Shaping a minibinder against NusB

A tyrosine sits among glutamines and leucines on a helix of NusB, the transcription antitermination protein from Betaproteobacteria that is our target. All structures here are computed, and every shift in binding is a prediction, not a measurement.

The target sequence is MKKSARRQSRELATQGLYQWLLSNASSGEIDAQLRGALGYDKADKELLEAILHGVIREHATLVEALTPSLDRPIEQLSPVERAVLLIATFELTHHVETPYRVIINEAVELAKTFGGSDGYKYVNGVLDKLAAKLRPAETQARRNG

The 65-residue starting binder is MEKEFHVIAFYKEDNSYLLLIAKREGDKWVPFETMTIESKNEIGESDADEEAKKVAEEVVKELQQ

Computed backbone of the complex, before any changes:
């Protein structure tokens, strides 16, 4: 099954954030690395740039928003769990036209693609809680409808 | 008990994998190594994610010995 340009962008953002979380690499160094990755030419470049640079720029605010939904400090999550949760938190906050169910589904798929056997379940549980906080009108409408 | 290494592998057009390797030090994950390894087989685009995941799992097993 062919991967959408937007999913490709999220996968590349996961790669870049994994590297960024674990190093002192600049966003420019990460951008250069990603230009050589498989599927870069097929990605939605605008979405990739928005997510990658947005998460790096807003990291502290995103961690603050995400932390109440976690069962442990974010530094103790696997690097994949960290990256995927930060991407989803950014999109829940800023990509209001994207339904929260889509954002959660994409995060779960990223966790399946890059993570261990059960990491996606944790990601799903965290994001269910977070979406109720960041998208209350949307999640309340679902409960009532 | 807990994993000492975490690996992501990305399949590239030249039939190789980019490996991003982190090591656990205390309660943190830190960079360990970035490297490229050649694939033993040509991998179709539709299989690339699954095969990269298998490669990452094998690399973790080798590092944790």
């Amino acid at each position: 099954m062919k991967k959408s340009a937007r999913r490709q962008s999220r996968e590349l953002a996961t790669q870049g954030l994994y590297q960024w979380l674990l190093s002192n690499a600049s966003s420019g160094e990460i951008d250069a690395q990603l230009r050589g990755a498989l599927g870069y030419d097929k990605a939605d470049k605008e979405l990739l740039e928005a997510i990658l640079h947005g998460v790096i720029r807003e990291h502290a605010t995103l961690v603050e928003a995400l932390t109440p939904s976690l069962d442990r400090p974010i530094e103790q999550l696997s690097p994949v769990e960290r990256a995927v949760l930060l991407i989803a938190t950014f999109e829940l906050t800023h990509h209001v036209e994207t339904p929260y169910r889509v954002i959660i589904n994409e995060a779960v798929e990223l966790a399946k693609t890059f993570g261990g056997s059960d990491g996606y379940k944790y990601v799903n549980g965290v994001l269910d809680k977070l979406a109720a906080k960041l998208r209350p009108a949307e999640t309340q409408a679902r409960r009532n409808g | 008990m807990e994993k000492e290494f975490h690996v992501i592998a990305f399949y590239k057009e030249d039939n190789s994998y980019l490996l991003l390797i982190a090591k656990r030090e205390g309660d943190k994950w830190v960079p360990f190594e970035t490297m490229t390894i050649e694939s033993k087989n040509e991998i179709g685009e539709s299989d690339a994610d699954e095969e990269a995941k298998k490669v990452a799992e094998e690399v973790v097993k080798e590092l944790q010995q």

Each trial changes the baseline, the best design so far. At first that is the starting binder, which has no reliable modelled placement on the target.

What does D27T do in a binder loop, where the aspartate has no dependable contacts yet? Predicted binding is about the same. The threonine rests against target Q76, but with no evident benefit, so the baseline stays.

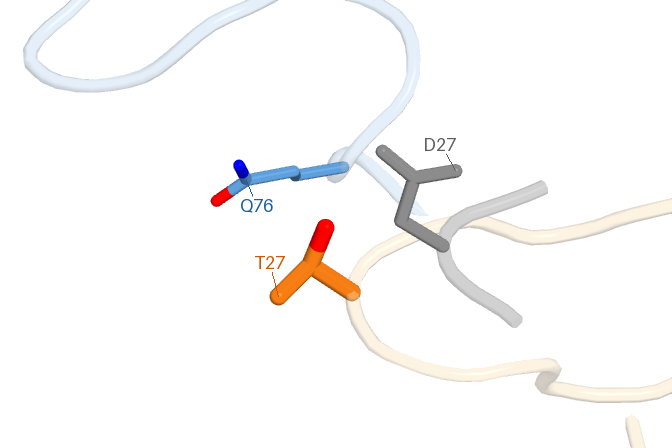
D27T beside target Q76, with the old side chain in gray, the new one in orange and target residues in blue. Only one of the repeated predictions is pictured each time, with dashes for its possible hydrogen bonds; only those that persist from model to model count as bonds in the text.

How about H6R+K53E, in the binder's first strand and its helix, where neither residue has a known partner? The pair is predicted to impair binding and is dropped. The binder still finds no settled position, so contacts cannot explain the loss.

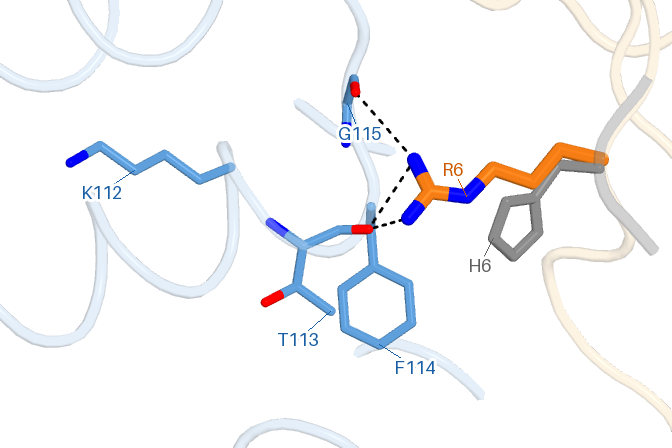
H6R near target K112, T113 and F114, with the old binder laid onto the new pose.

What follows from H6I+R24N+E45W, which replaces polar residues, also without known partners, in the first strand, second strand and helix? Predicted affinity is lower. The placement remains uncertain, no single change can be blamed, and none is kept.

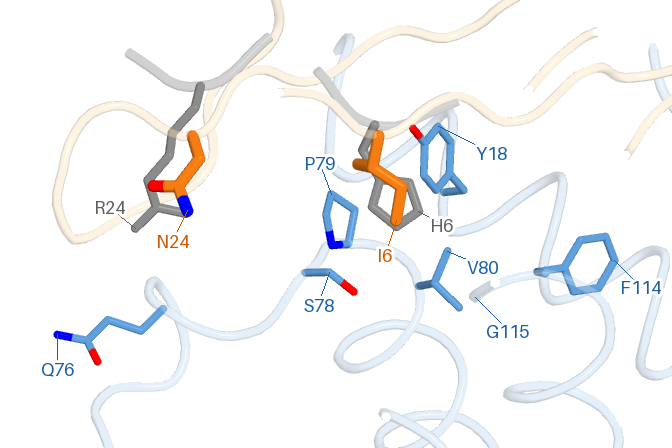
H6I+R24N with target residues including Y18, Q76, P79 and F114.

Would A22M+D49L help, putting larger hydrophobic groups at second-strand and helix positions whose contacts are still undefined? It underperforms in silico. Again there is no trustworthy complex to explain why, and the starting binder remains the baseline.

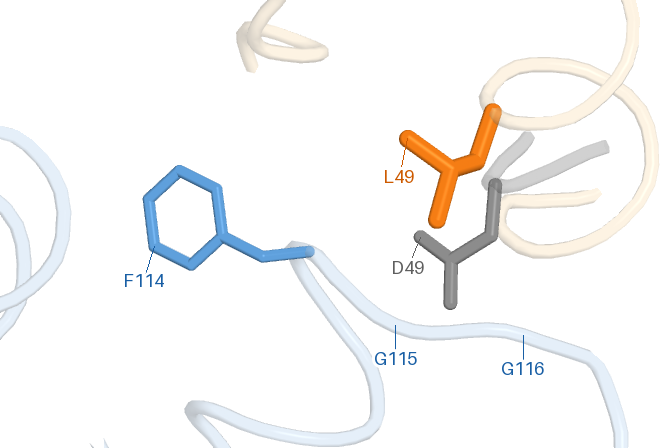
D49L near target F114, G115 and G116, with the old binder laid onto the new pose.

What happens with E13K, reversing the charge of a binder loop residue that has no established contacts? The modelled interaction gets stronger, and the binder now has a defined position. K13 forms a salt bridge with target D41, hydrogen bonds to the backbone of R35, pairs backbone to backbone with G36, and lies against G36 and A37. Lysine probably suits a spot where glutamate would face another acid. This becomes the baseline.

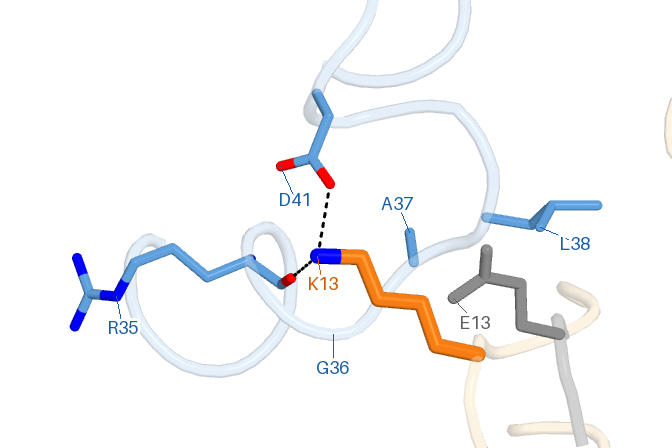
E13K with target R35, G36, A37, L38 and D41.

Binder L20, in the second strand, lies against target Y18 and Q19. What does L20M make of that? Predicted affinity hardly moves. Methionine keeps those contacts and the residue adds a backbone hydrogen bond to Y18, but the two hydrophobic side chains seem to serve equally well. Leucine stays.

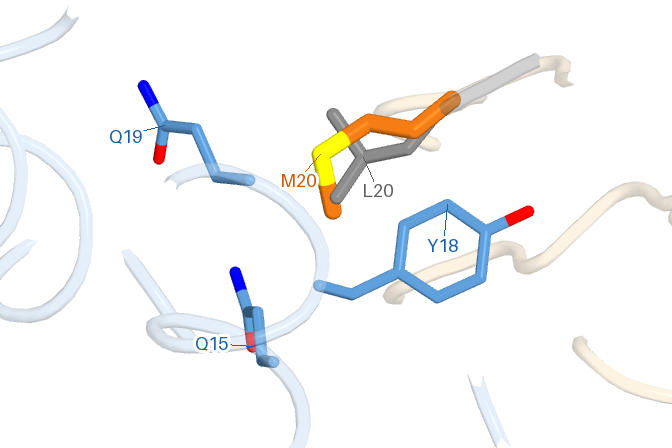
L20M with target Q15, Y18 and Q19.

Its neighbor, binder L19, makes no lasting contact with the target. Does L19V matter? Predicted binding is much weaker, and the defined placement disappears. No direct contact accounts for this; perhaps the leucine supports the binder's own fold in a way the shorter valine cannot. The change is discarded.

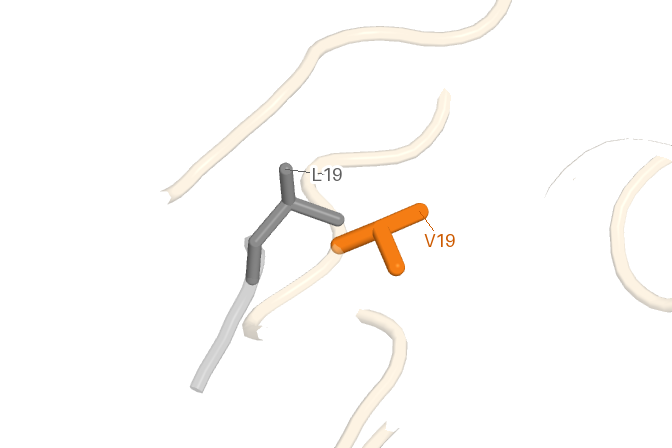
L19V, with no target residue close enough to be drawn.

What about F10Y+E45K+K53S? Binder F10, in the first strand, touches target Q15 and F114. In the helix, E45 lies against target L38 and forms a salt bridge with K42, while K53 hydrogen bonds to the backbone of K112. The set is predicted to impair binding severely and is dropped. The complex loses its definition. A lysine facing target K42 is a plausible cause, though three simultaneous changes leave that unproven.

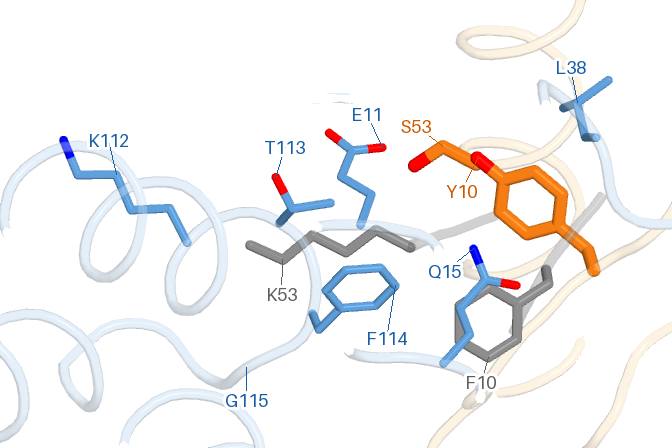
F10Y+K53S with target residues including Q15, K112 and F114.

How does F10W+A22L+D27Y fare, enlarging binder residues that touch target Q15 and F114, L22, and Q76, respectively? Predicted affinity is lower, and no reliable placement survives. The extra bulk may crowd a surface that already fits closely, but we cannot say where. The baseline holds.

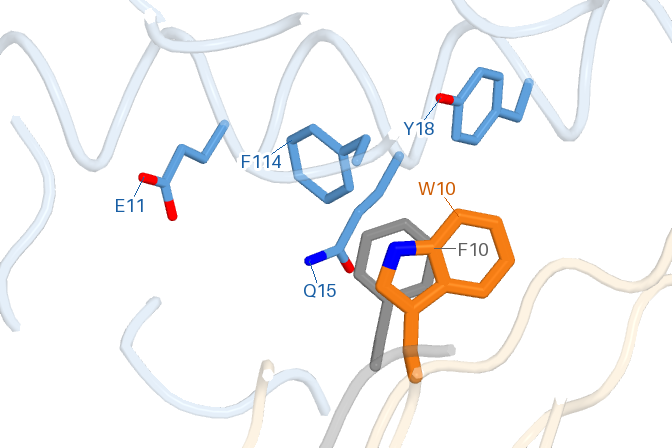
F10W with target E11, Q15, Y18 and F114.

What comes of V7A+P31G+D49N? Binder V7, in the first strand, grazes target Y18, and P31, in the third, rests on target L22. Binder D49 touches T113 and forms a salt bridge with target K3, but also sits near the acidic E11. Predicted binding is much stronger, and all three changes are carried forward. A7 still grazes Y18, and G31 only brushes L22. N49 gives up the salt bridge, keeps T113 and hydrogen bonds to E11. Turning repulsion into a hydrogen bond is an appealing explanation, and leucine, tried here earlier, could offer no such bond. Still, the other two changes may share the credit.

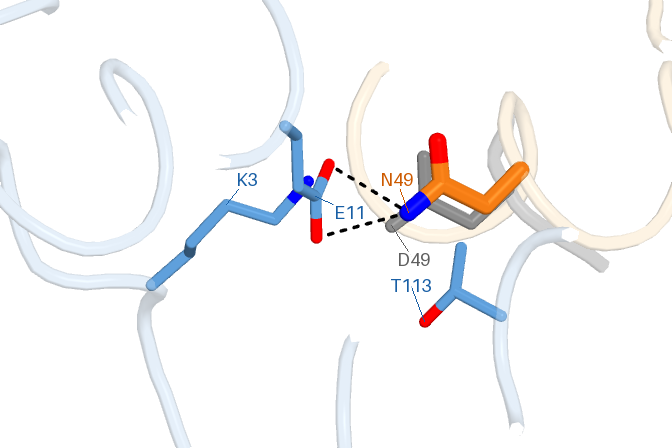
D49N with target K3, E11 and T113.

Does Y17F, removing a hydroxyl from a second-strand binder residue with no stable target contact, make a difference? The modelled interaction is essentially unchanged. Phenylalanine makes no stable contact either, suggesting that the hydroxyl matters little here. Tyrosine is retained.

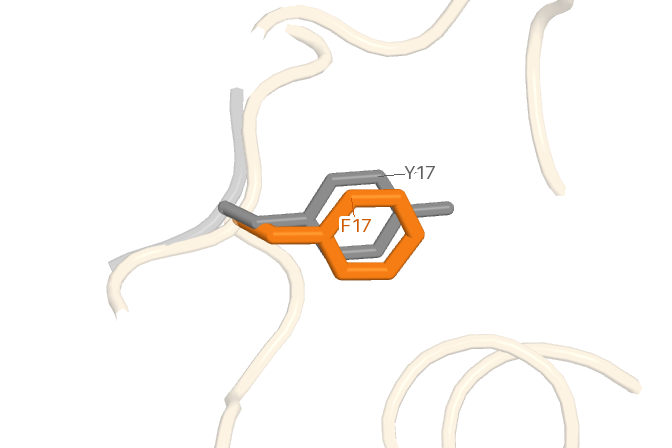
Y17F, with no target residue near enough to be shown.

In the binder's first strand, I8 now lies against target Y18 and F114, and F10 against Q15. What does I8L+F10Y bring? It outperforms the baseline in silico and replaces it. L8 keeps its contacts and adds Q15, while Y10 extends to target L34 and A37. Binder A7 takes up a backbone hydrogen bond to Y18 as H6 loses one, and K53 gains a bond to the T113 backbone. The pair probably fills this surface more fully. Since F10Y also appeared in an earlier losing set, a combination can evidently mislead us about its parts.

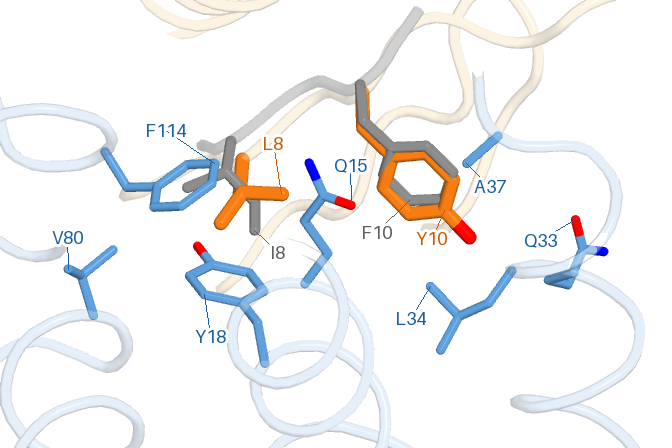
I8L+F10Y with target residues including Q15, Y18, L34, A37 and F114.

With binder L20 still against target Y18 and Q19, what does L20M do on this baseline? Predicted binding is again about level. Methionine touches the same residues, so the position seems to accept either side chain, and leucine remains.

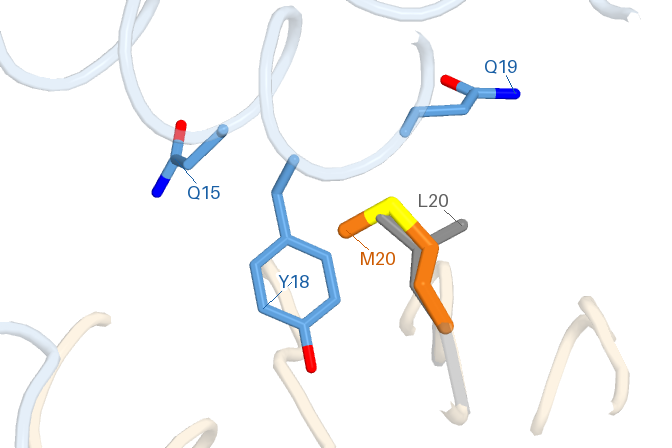
L20M beside target Q15, Y18 and Q19.

What is the effect of E45R alone, given that binder E45 touches target L38 and pairs with the positive K42? Predicted affinity falls sharply, and the change is rejected. Arginine loses the salt bridge and scarcely reaches L38, while binder Y10 slips off target L34. Attraction has probably become repulsion, which also fits the earlier loss with lysine here.

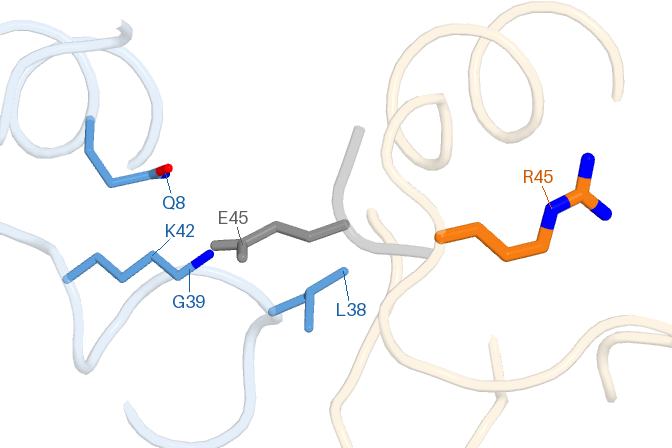
E45R with target Q8, L38, G39 and K42.

Binder I43, in a loop, only skims target L38. What happens with I43S? The modelled interaction gets far weaker. Serine makes no lasting contact, and the losses spread: binder K12 lets go of target Q33 and G36, and binder L18 leaves Q33. The isoleucine may brace this part of the binder through hydrophobic packing, and it stays.

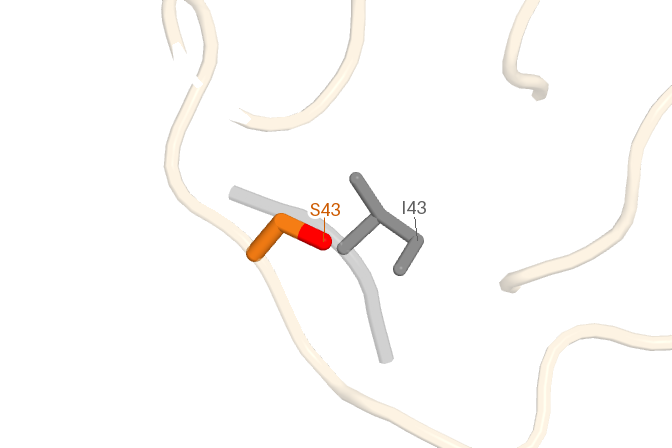
I43S, with no target residue within drawing range.

How would Y10N+W29N+K53L behave? Binder Y10 covers target Q15, L34 and A37; W29, in the third strand, rests on P79; and K53 hydrogen bonds to the backbone of K112, T113 and G115. The set underperforms badly in silico and is dropped. N10 hydrogen bonds to Q15 but reaches no further, N29 moves to target L22, and L53 merely brushes T113 and F114. Binder F32 gains contacts with target Q19, L22 and S23, while binder H6, K12 and K28 lose their holds on P79, Q33 and E75. Losing aromatic surface and the lysine's amine could each contribute.

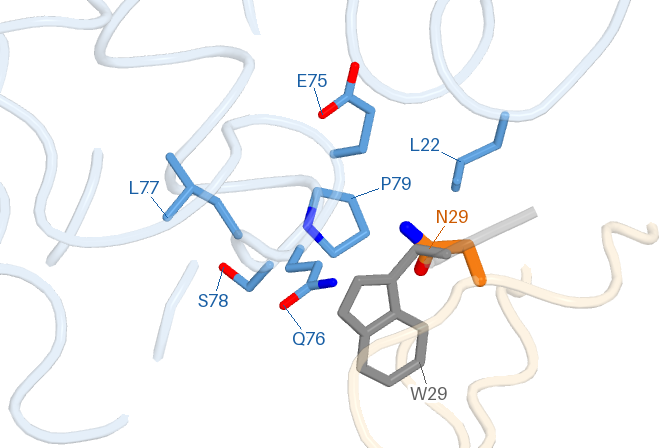
W29N with target residues including L22, E75 and P79.

What does K13H do, where the binder's lysine pairs with target D41 and holds the stretch from R35 to A37? Predicted binding is weaker, so lysine stays. Histidine keeps its backbone bond and packing with G36 but loses R35, A37 and the salt bridge. Binder Y10 also loses L34, and K53 its bond to T113. Shorter and mostly neutral, histidine probably lacks the reach and charge this spot favors.

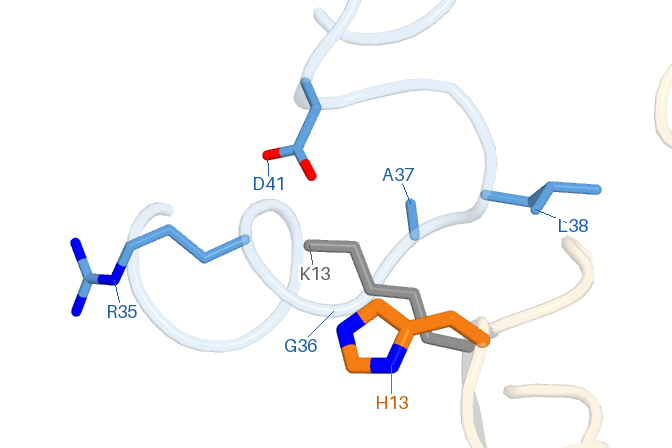
K13H with target R35, G36, A37, L38 and D41.

And H6N+D27N+E45D? Binder H6 hydrogen bonds to target Y18 and lies against it and P79, D27 hydrogen bonds to Q76, and E45 engages L38 and K42. The trio is predicted to impair binding and is not kept. N6 still bonds to Y18 but no longer packs against it, N27 touches Q76 without the bond, and D45 keeps the salt bridge with less packing on K42. Binder Y10 loses target L34, and binder K12 and L18 lose Q33. Several small losses of fit may add up.

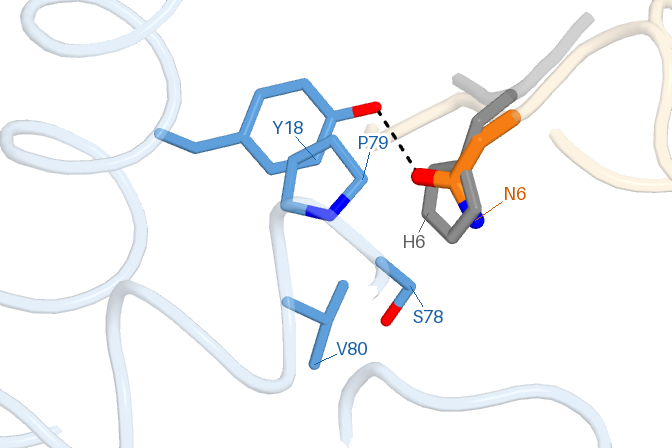
H6N with target Y18, S78, P79 and V80.

What about E33S, at a third-strand binder position with no persistent target contact? Predicted affinity is higher, and this becomes the baseline. Serine makes no lasting contact either, while binder K13 loses its touch on target A37 and K53 its bond to T113. The contacts do not explain the gain.

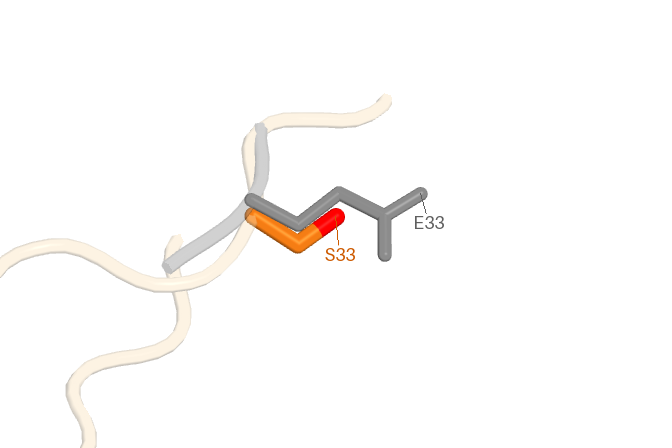
E33S, with no target residue close enough to appear.

The best design overall therefore carries V7A+I8L+F10Y+E13K+P31G+E33S+D49N. Its predicted binding is far stronger than that of the starting binder, and its modelled interface is well defined.

Its sequence is MEKEFHALAYYKKDNSYLLLIAKREGDKWVGFSTMTIESKNEIGESDANEEAKKVAEEVVKELQQ

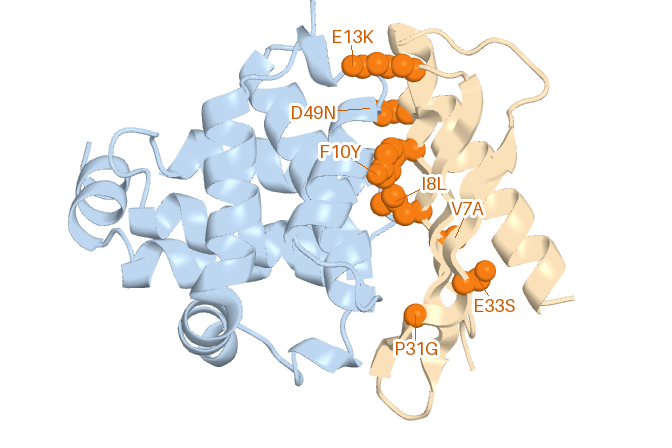
The whole final complex, with the target in pale blue, the binder in pale orange and the side chains that differ from the start as orange spheres.

So what does this target want? The predictions favor hydrophobic and aromatic cover around its Y18, supplied by binder H6, L8 and leucine or methionine at 20, with Y10 spanning target Q15, L34 and A37. Binder W29 rests on target S78 and P79, and the small A22 meets target L22. Along the target's stretch from Q33 to L38, binder Y11, K12 and K13 supply hydrogen bonds, several through the backbone.

Around that center, the predictions favor matched polar partners: lysine at binder position 13 for target D41, and glutamate at 45 for target K42. Less certainly, because they were varied only in combinations, they favor a neutral amide at 49 beside target E11 and lysine at 53 for the backbone of K112 and G115. Serine is preferred to glutamate at binder position 33, for reasons unknown.

The predictions argue against a positive charge at binder position 45, histidine in place of K13, and shrinking binder L19 or I43, both of which matter despite having little or no contact with the target.